Nanobody variants against polyadenylate-binding protein 1-A-like

The starting design is a nanobody that rests CDR1 and CDR3 against a mostly helical patch of polyadenylate-binding protein 1-A-like, from Euteleostomi.

Target sequence: RSTGRTERGDDQVVKNTEPAVHVKGQDPLTASKLAAAPLKEQKQLLGERLYPLIQALHPTLAGKITGMLLEIDNSELLHMLESPESLHSKVEEAVAVLQAHQAKGLSAK

Starting nanobody: QLQLVESGGGLVQAGGSMRLSCAASRNIAAYDLGWHRQAPGKQRELVAKIADGGPTYADSVKGRFTISRDNTKNTVYLQMNSLKVEDTAVYYCAAESFFLDLSYWGQGTQVTVSS

The predicted pose of the binder on its target:
Amino acid sequence: RSTGRTERGDDQVVKNTEPAVHVKGQDPLTASKLAAAPLKEQKQLLGERLYPLIQALHPTLAGKITGMLLEIDNSELLHMLESPESLHSKVEEAVAVLQAHQAKGLSAK
Amino acid sequence: QLQLVESGGGLVQAGGSMRLSCAASRNIAAYDLGWHRQAPGKQRELVAKIADGGPTYADSVKGRFTISRDNTKNTVYLQMNSLKVEDTAVYYCAAESFFLDLSYWGQGTQVTVSS
Repeated sequence: RSTGRTERGDDQVVKNTEPAVHVKGQDPLTASKLAAAPLKEQKQLLGERLYPLIQALHPTLAGKITGMLLEIDNSELLHMLESPESLHSKVEEAVAVLQAHQAKGLSAK
Repeated sequence: QLQLVESGGGLVQAGGSMRLSCAASRNIAAYDLGWHRQAPGKQRELVAKIADGGPTYADSVKGRFTISRDNTKNTVYLQMNSLKVEDTAVYYCAAESFFLDLSYWGQGTQVTVSS
């Protein structure tokens, strides 16, 4: 739907007086929360949420798989966080890529 | 932004003990965590790091310092025993991303060991 492109608004900064105390748990990562973060932090926020889910599937490869999946567009990554089927599908694609690289390495020898 | 806030520093007599804490504003499970220190006139140095292979320590603190983490509290600790005057420094908490070339640092906490 909307890209969430925010233009020069009025104030969009740390002006709110409400503390962040009520967000102690792991609230869902929304498009608006993601967009509020600095651009270079957005992938890290997504990775922090993806990592434990991927680790449950592949404990030893989770860091590498997460890093591979972070190349996917942020909107799709947000969907994957809410859809186990989508996440599992992408994880298996990443595993297949890793296995193919392993097979190529053996063949290239 | 991952925020890291150190606490627990202060003045301690040589031979004493002190425990530093570092509270993180978000989940730390996907980070390597460490403590660094910078003594007056010296460059910042790694003191202890906890990563996949477990904790590692600088030779100067091995056997005296213990790093640990509590992911449920998003906190990393440095237990410092048998403190020496040369341990006097500003101690910094650091977190390194598993996935990206990103590091986060606290503002530091002063530890002063008096003889």

Numbering is sequential along each chain, not by an antibody scheme, and residues are the binder's unless labelled as target. In CDR3, F99 lies across target G47, Y51, T66 and L70, and L100 meets target K43 and Q44. S97 hydrogen-bonds to target Q44, with L102 alongside. In CDR1, Y31 hydrogen-bonds to target Q44 and E48, and R26 forms a salt bridge with the latter. A30 and F98 lean on target Y51, while framework Q1 and Y104 reach target E41.

All structures and binding changes here are computed predictions, not measurements. Each design is made from and compared with the best so far, called the parent.

R26→L/Y31→E/S97→R is predicted to compromise binding severely. No reliable pose emerges. The replacements remove the salt bridge to target E48, put a negative charge near that glutamate and enlarge the small partner of target Q44. Any of these could be responsible.

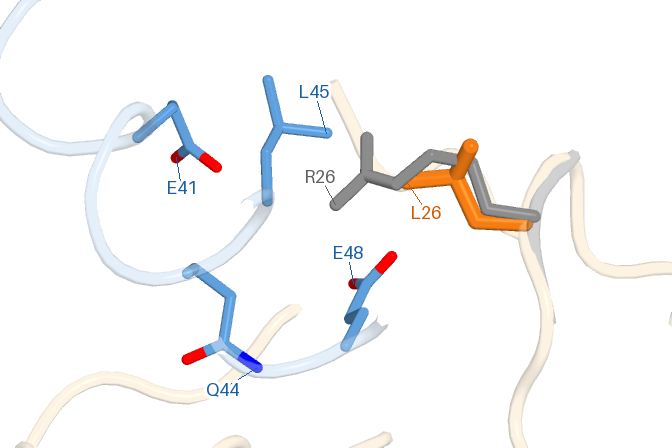
R26→L laid onto the parent's pose near target E41, Q44, L45 and E48, with the old side chain gray, the new one orange and target residues blue. Dashes in these pictures mark polar contacts in a single prediction; the text goes by what most predictions agree on, which may be fewer bonds.

For L102→F, the predicted outcome is a loss of affinity. Leucine and phenylalanine both rest against target Q44. The larger ring finds no new partner, but the contacts do not explain the decline.

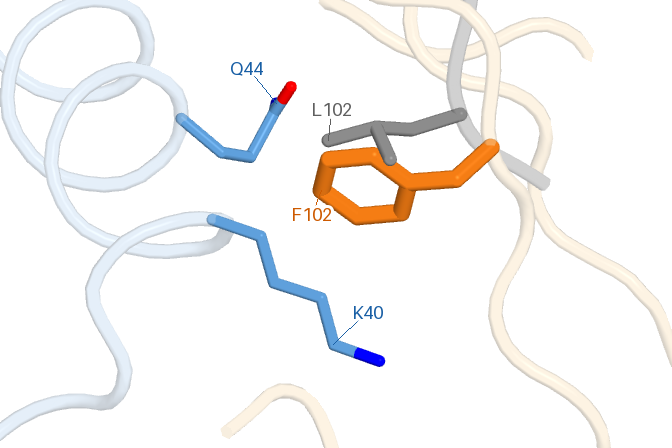
L102→F beside target K40 and Q44.

Computed affinity following A30→Y/Y31→F/T56→N/F98→I turns out far lower. The variant cannot be placed with confidence. Both 30 and 98 change shape beside target Y51, and 31 loses its hydroxyl, whereas T56 has no lasting contact to lose. Crowding by the new tyrosine is one possible cause.

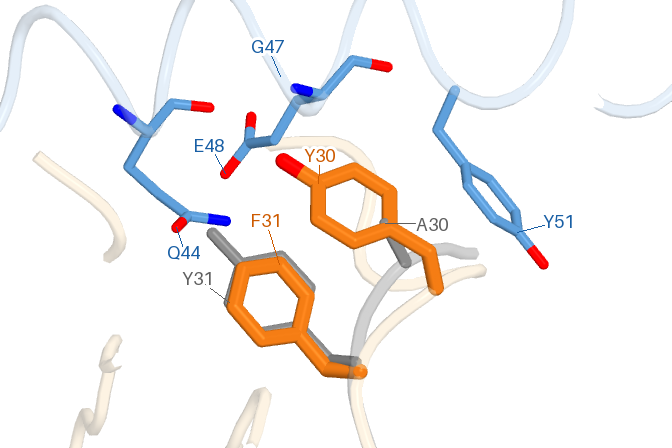
A30→Y/Y31→F on the parent's pose, with target Q44, G47, E48 and Y51.

The N27→S/L102→P/Y104→F variant's modelled engagement with the target fades sharply. S27 gains a hydrogen bond to target Q26, but F104 lacks the hydroxyl to bond with target E41 and sits against target Q44 instead. P102 only grazes that glutamine, and proline may also constrain the CDR3 backbone.

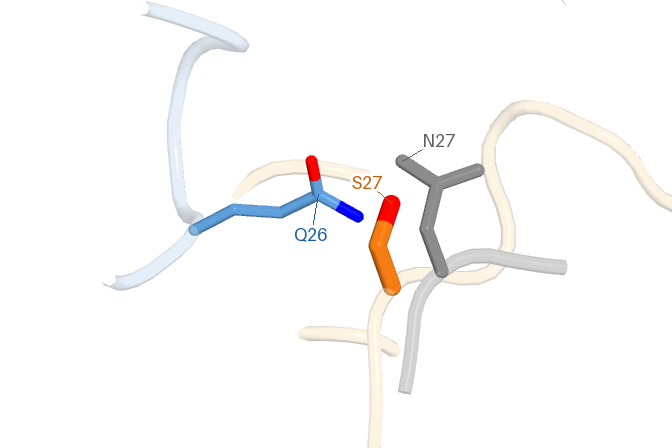
N27→S beside target Q26.

For Y31→F, predicted binding improves. The ring keeps its place against target Q44 and E48 without the hydrogen bonds, and F99 now reaches target E48 too. This lone replacement suggests that the ring is the useful part, and that the hydroxyl's bonds may not repay the cost of shedding water. This design becomes the parent.

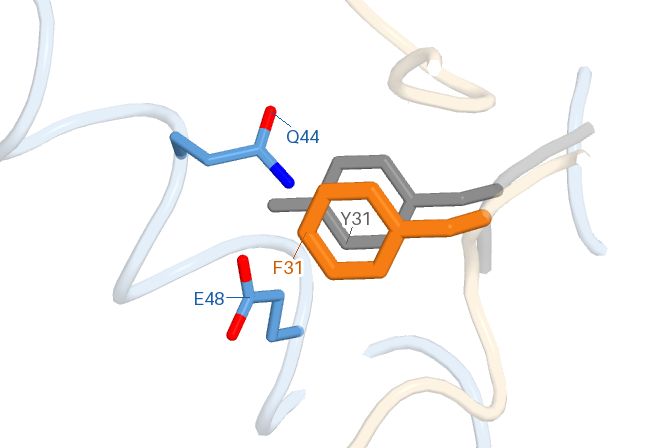
Y31→F beside target Q44 and E48.

In the model, S97→N/F98→M/L100→A appears to compromise binding heavily. No dependable pose remains. In the parent, S97 bonds to target Q44, F98 touches target Y51 and L100 covers target K43 and Q44. Alanine offers much less nonpolar surface than leucine, though its share of the loss is unresolved.

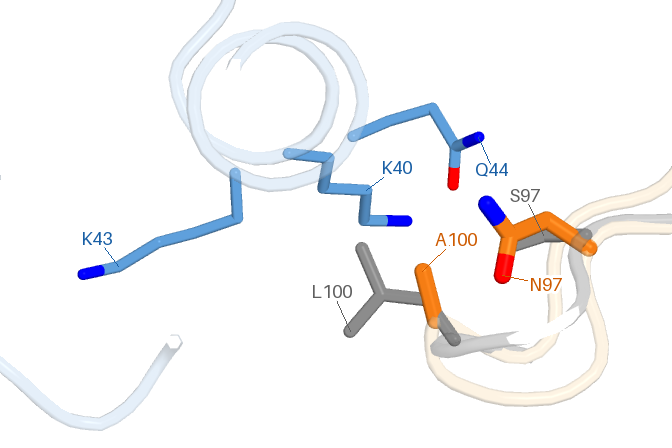
L100→A/S97→N on the parent's pose, with target K40, K43 and Q44.

N27→Q/A30→V/L102→T brings a predicted gain of affinity. The longer Q27 leaves target Q26 to hydrogen-bond with target E48, and V30 touches that glutamate as well as target Y51. The smaller, polar T102 withdraws from target Q44 and just brushes target K40, while F99 picks up contact with the glutamine. No replacement can be credited alone, and all three pass into the new parent.

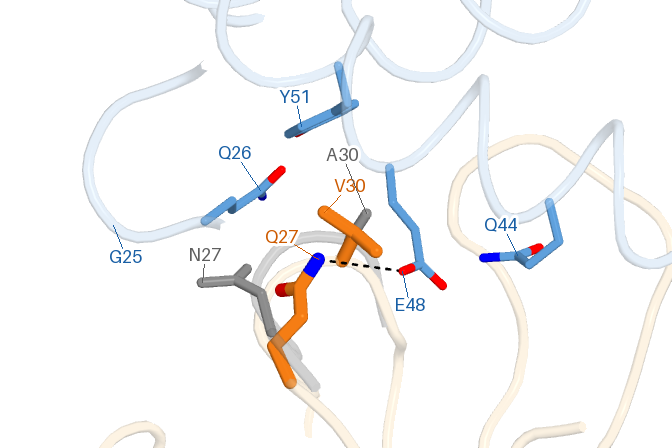
A30→V/N27→Q with target G25, Q26, Q44, E48 and Y51.

Modelled affinity after R26→K/Q27→D/F31→T/D101→G comes out much lower. The pose is uncertain. The parent's R26 bridges target E41 and E48, which lysine may not manage, and D27 could repel target E48 where glutamine bonds to it. The ring at 31 also disappears, as does an aspartate skimming target K40.

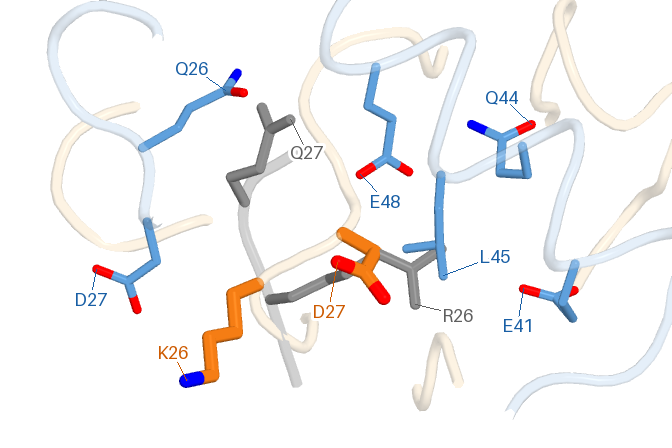
R26→K/Q27→D on the parent's pose, with target Q26, E41, Q44, L45 and E48.

The Q27→N/V30→A/G54→I/F98→A variant's engagement is expected to intensify. N27 returns to target Q26, giving up the bond to target E48, and R26 loses its bridge to target E41. Both alanines keep their larger predecessors' partners, including target Y51, while position 54 still makes no steady contact. These contacts do not explain the gain, although less bulk around the target's tyrosine may ease the fit. This design becomes the parent.

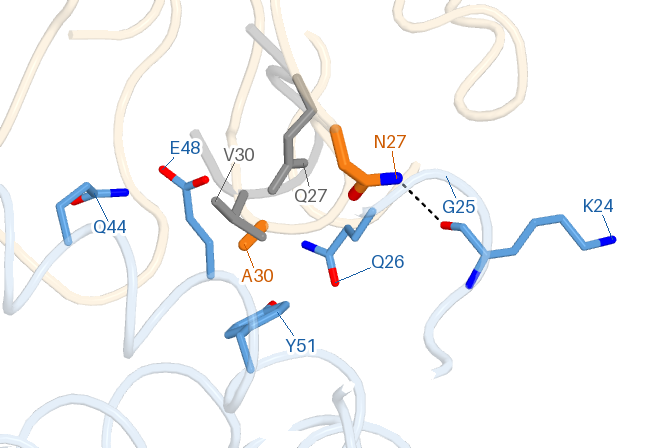
V30→A/Q27→N with target K24, G25, Q26, Q44, E48 and Y51.

For R26→K/A29→F/S97→T/F99→M, computed binding deteriorates greatly. No convincing pose is found. The parent's F99 spans target Q44, G47, E48, Y51, G63, T66 and L70, a surface that flexible methionine may cover poorly. Yet the partners of target E48 and Q44 at 26 and 97 change too, and 29 grows near target Y51.

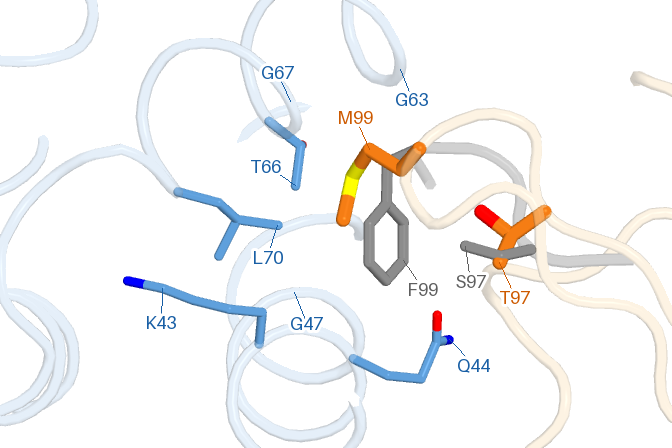
F99→M/S97→T on the parent's pose, with target Q44, G47, G63, T66 and L70.

F99→S alone is predicted to compromise binding drastically. The nanobody no longer has a well-defined pose. Target G47 and G63 lack side chains and presumably leave a hollow suited to a broad hydrophobic ring, which small, polar serine cannot fill.

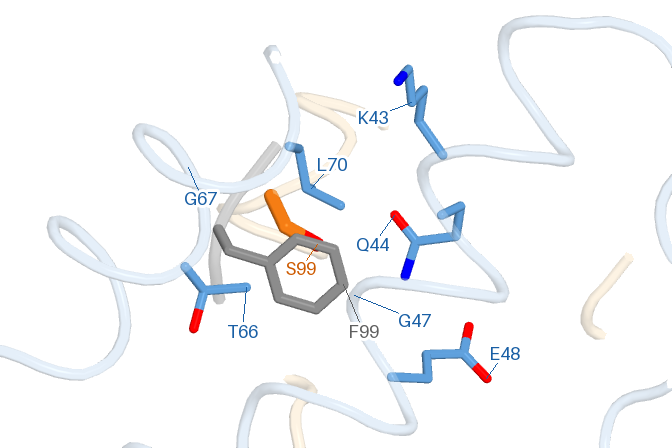
F99→S on the parent's pose, with target Q44, G47, E48, T66, G67 and L70.

For A30→Y/A98→F/T102→L, the predicted outcome is a large loss of affinity. Placement on the target is unreliable. Two alanines touching target Y51 become aromatic and may compete for room, while leucine replaces the threonine grazing target K40 and Q44.

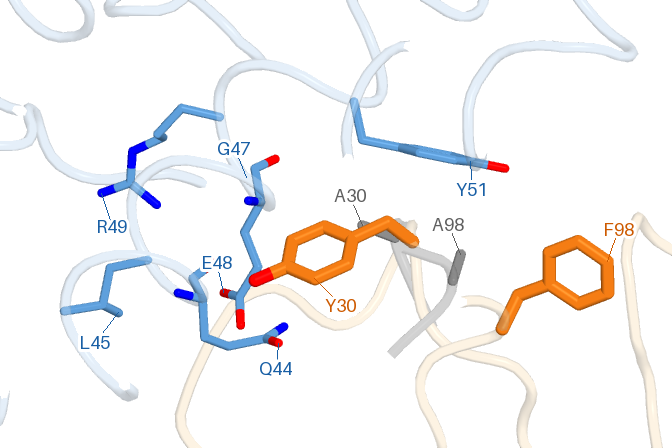
A30→Y/A98→F on the parent's pose, with target Q44, G47, E48 and Y51.

Predicted affinity following A29→K/A30→Y/A98→F/T102→L also turns out far lower. Here a pose forms, with Y30 and F98 keeping the alanines' partners and L102 resting on target K40 and Q44. R26 regains its bridge to target E41, but N27 leaves target Q26 and position 29 loses its faint touch on target Y51. The rings can evidently be accommodated, so the contacts give no clear cause.

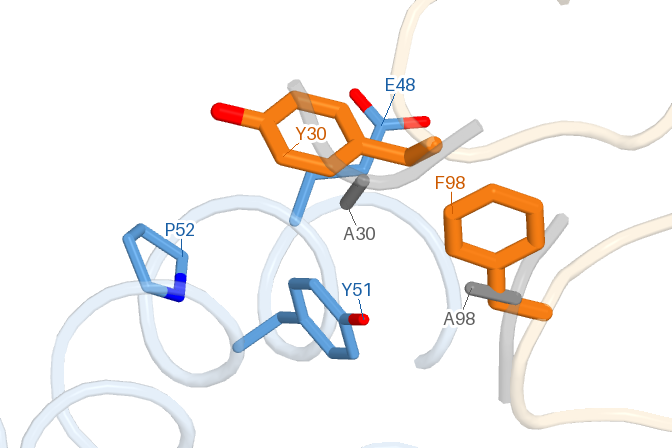
A30→Y/A98→F beside target E48, Y51 and P52.

The A29→P/A98→L/L100→P/Y104→I variant's computed engagement fades steeply. No trustworthy pose results. Prolines may distort both loops, and one replaces the leucine lying on target K43, Q44 and L70. L98 adds bulk near target Y51, and I104 cannot reproduce the hydrogen bond to target E41.

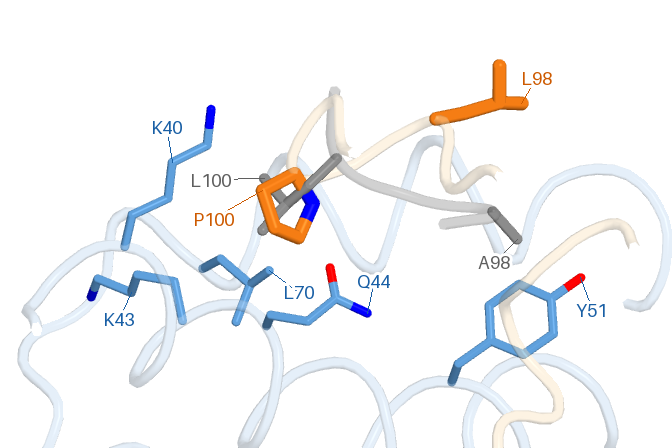
L100→P/A98→L on the parent's pose, with target K40, K43, Q44, Y51 and L70.

For N27→Q/S97→T/Y104→D, modelled binding deteriorates severely. Q27 stays on target Q26, but the branched T97 loses serine's hydrogen bond to target Q44. D104, short and negatively charged, loses the bond to target E41. A98 also parts from target Y51, and F99 from target G63, suggesting that the two bonds help seat CDR3.

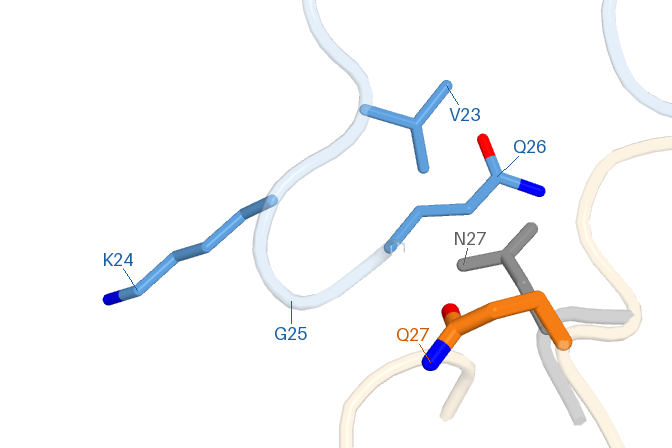
N27→Q beside target V23, K24, G25 and Q26.

In the prediction, N27→R/S97→F/F99→A/T102→R appears to weaken binding greatly. The pose shifts. A99 retains only target T66, while F97 takes over target Q44, G47 and E48, and the hydrogen bonds from 97 and 104 vanish. R27 adds contact with target V23. R102 bonds to the backbone of target K40 but brings like charges together. In this combination, a ring at 97 does not make up for the losses.

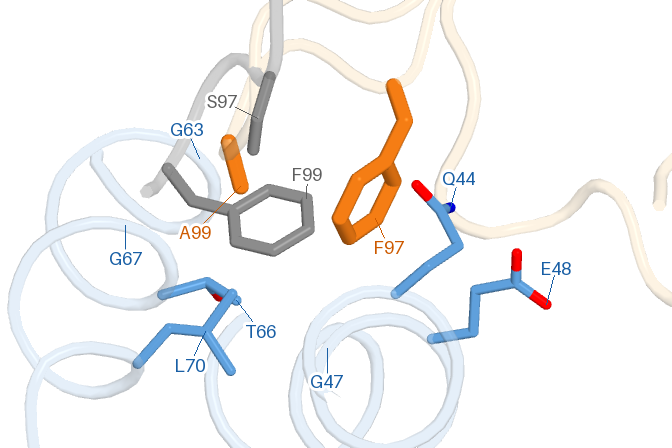
F99→A/S97→F with target Q44, G47, E48, G63, T66, G67 and L70.

The best design overall is the parent produced by Q27→N/V30→A/G54→I/F98→A. It differs from the start by Y31→F/G54→I/F98→A/L102→T and is predicted to bind far better.

Final nanobody: QLQLVESGGGLVQAGGSMRLSCAASRNIAAFDLGWHRQAPGKQRELVAKIADGIPTYADSVKGRFTISRDNTKNTVYLQMNSLKVEDTAVYYCAAESAFLDTSYWGQGTQVTVSS

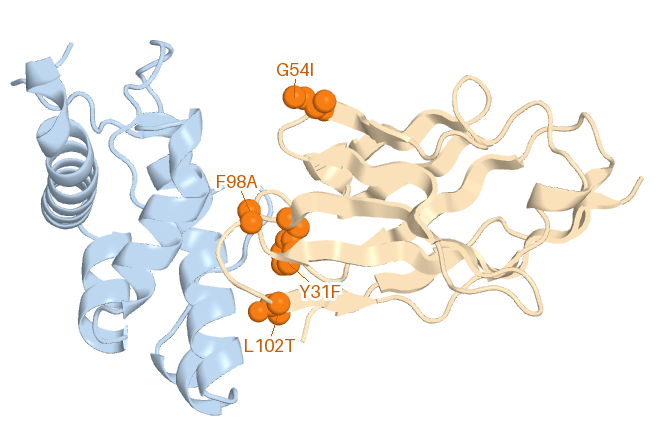
The whole final complex, with the target pale blue, the binder pale orange and side chains that differ from the start as orange spheres.

The predictions favor an interface centered on a hydrophobic ring at 99, spread over the target's helices around G47, T66 and L70, with L100 beside it. At 31 they prefer phenylalanine to tyrosine against target E48. The preferences at 99 and 31 rest on single replacements, as does the penalty for phenylalanine at 102.

Less directly, the combined replacements point to keeping R26 paired with target E48, a small hydrogen-bonding serine at 97 for target Q44, and the Y104 hydroxyl for target E41. They also favor compact side chains at 30 and 98 around target Y51, and threonine at 102. Changes to avoid, because they accompany large predicted losses, are removal of the ring at 99, tyrosine at 30, proline in CDR3, and acidic side chains facing the target's glutamates.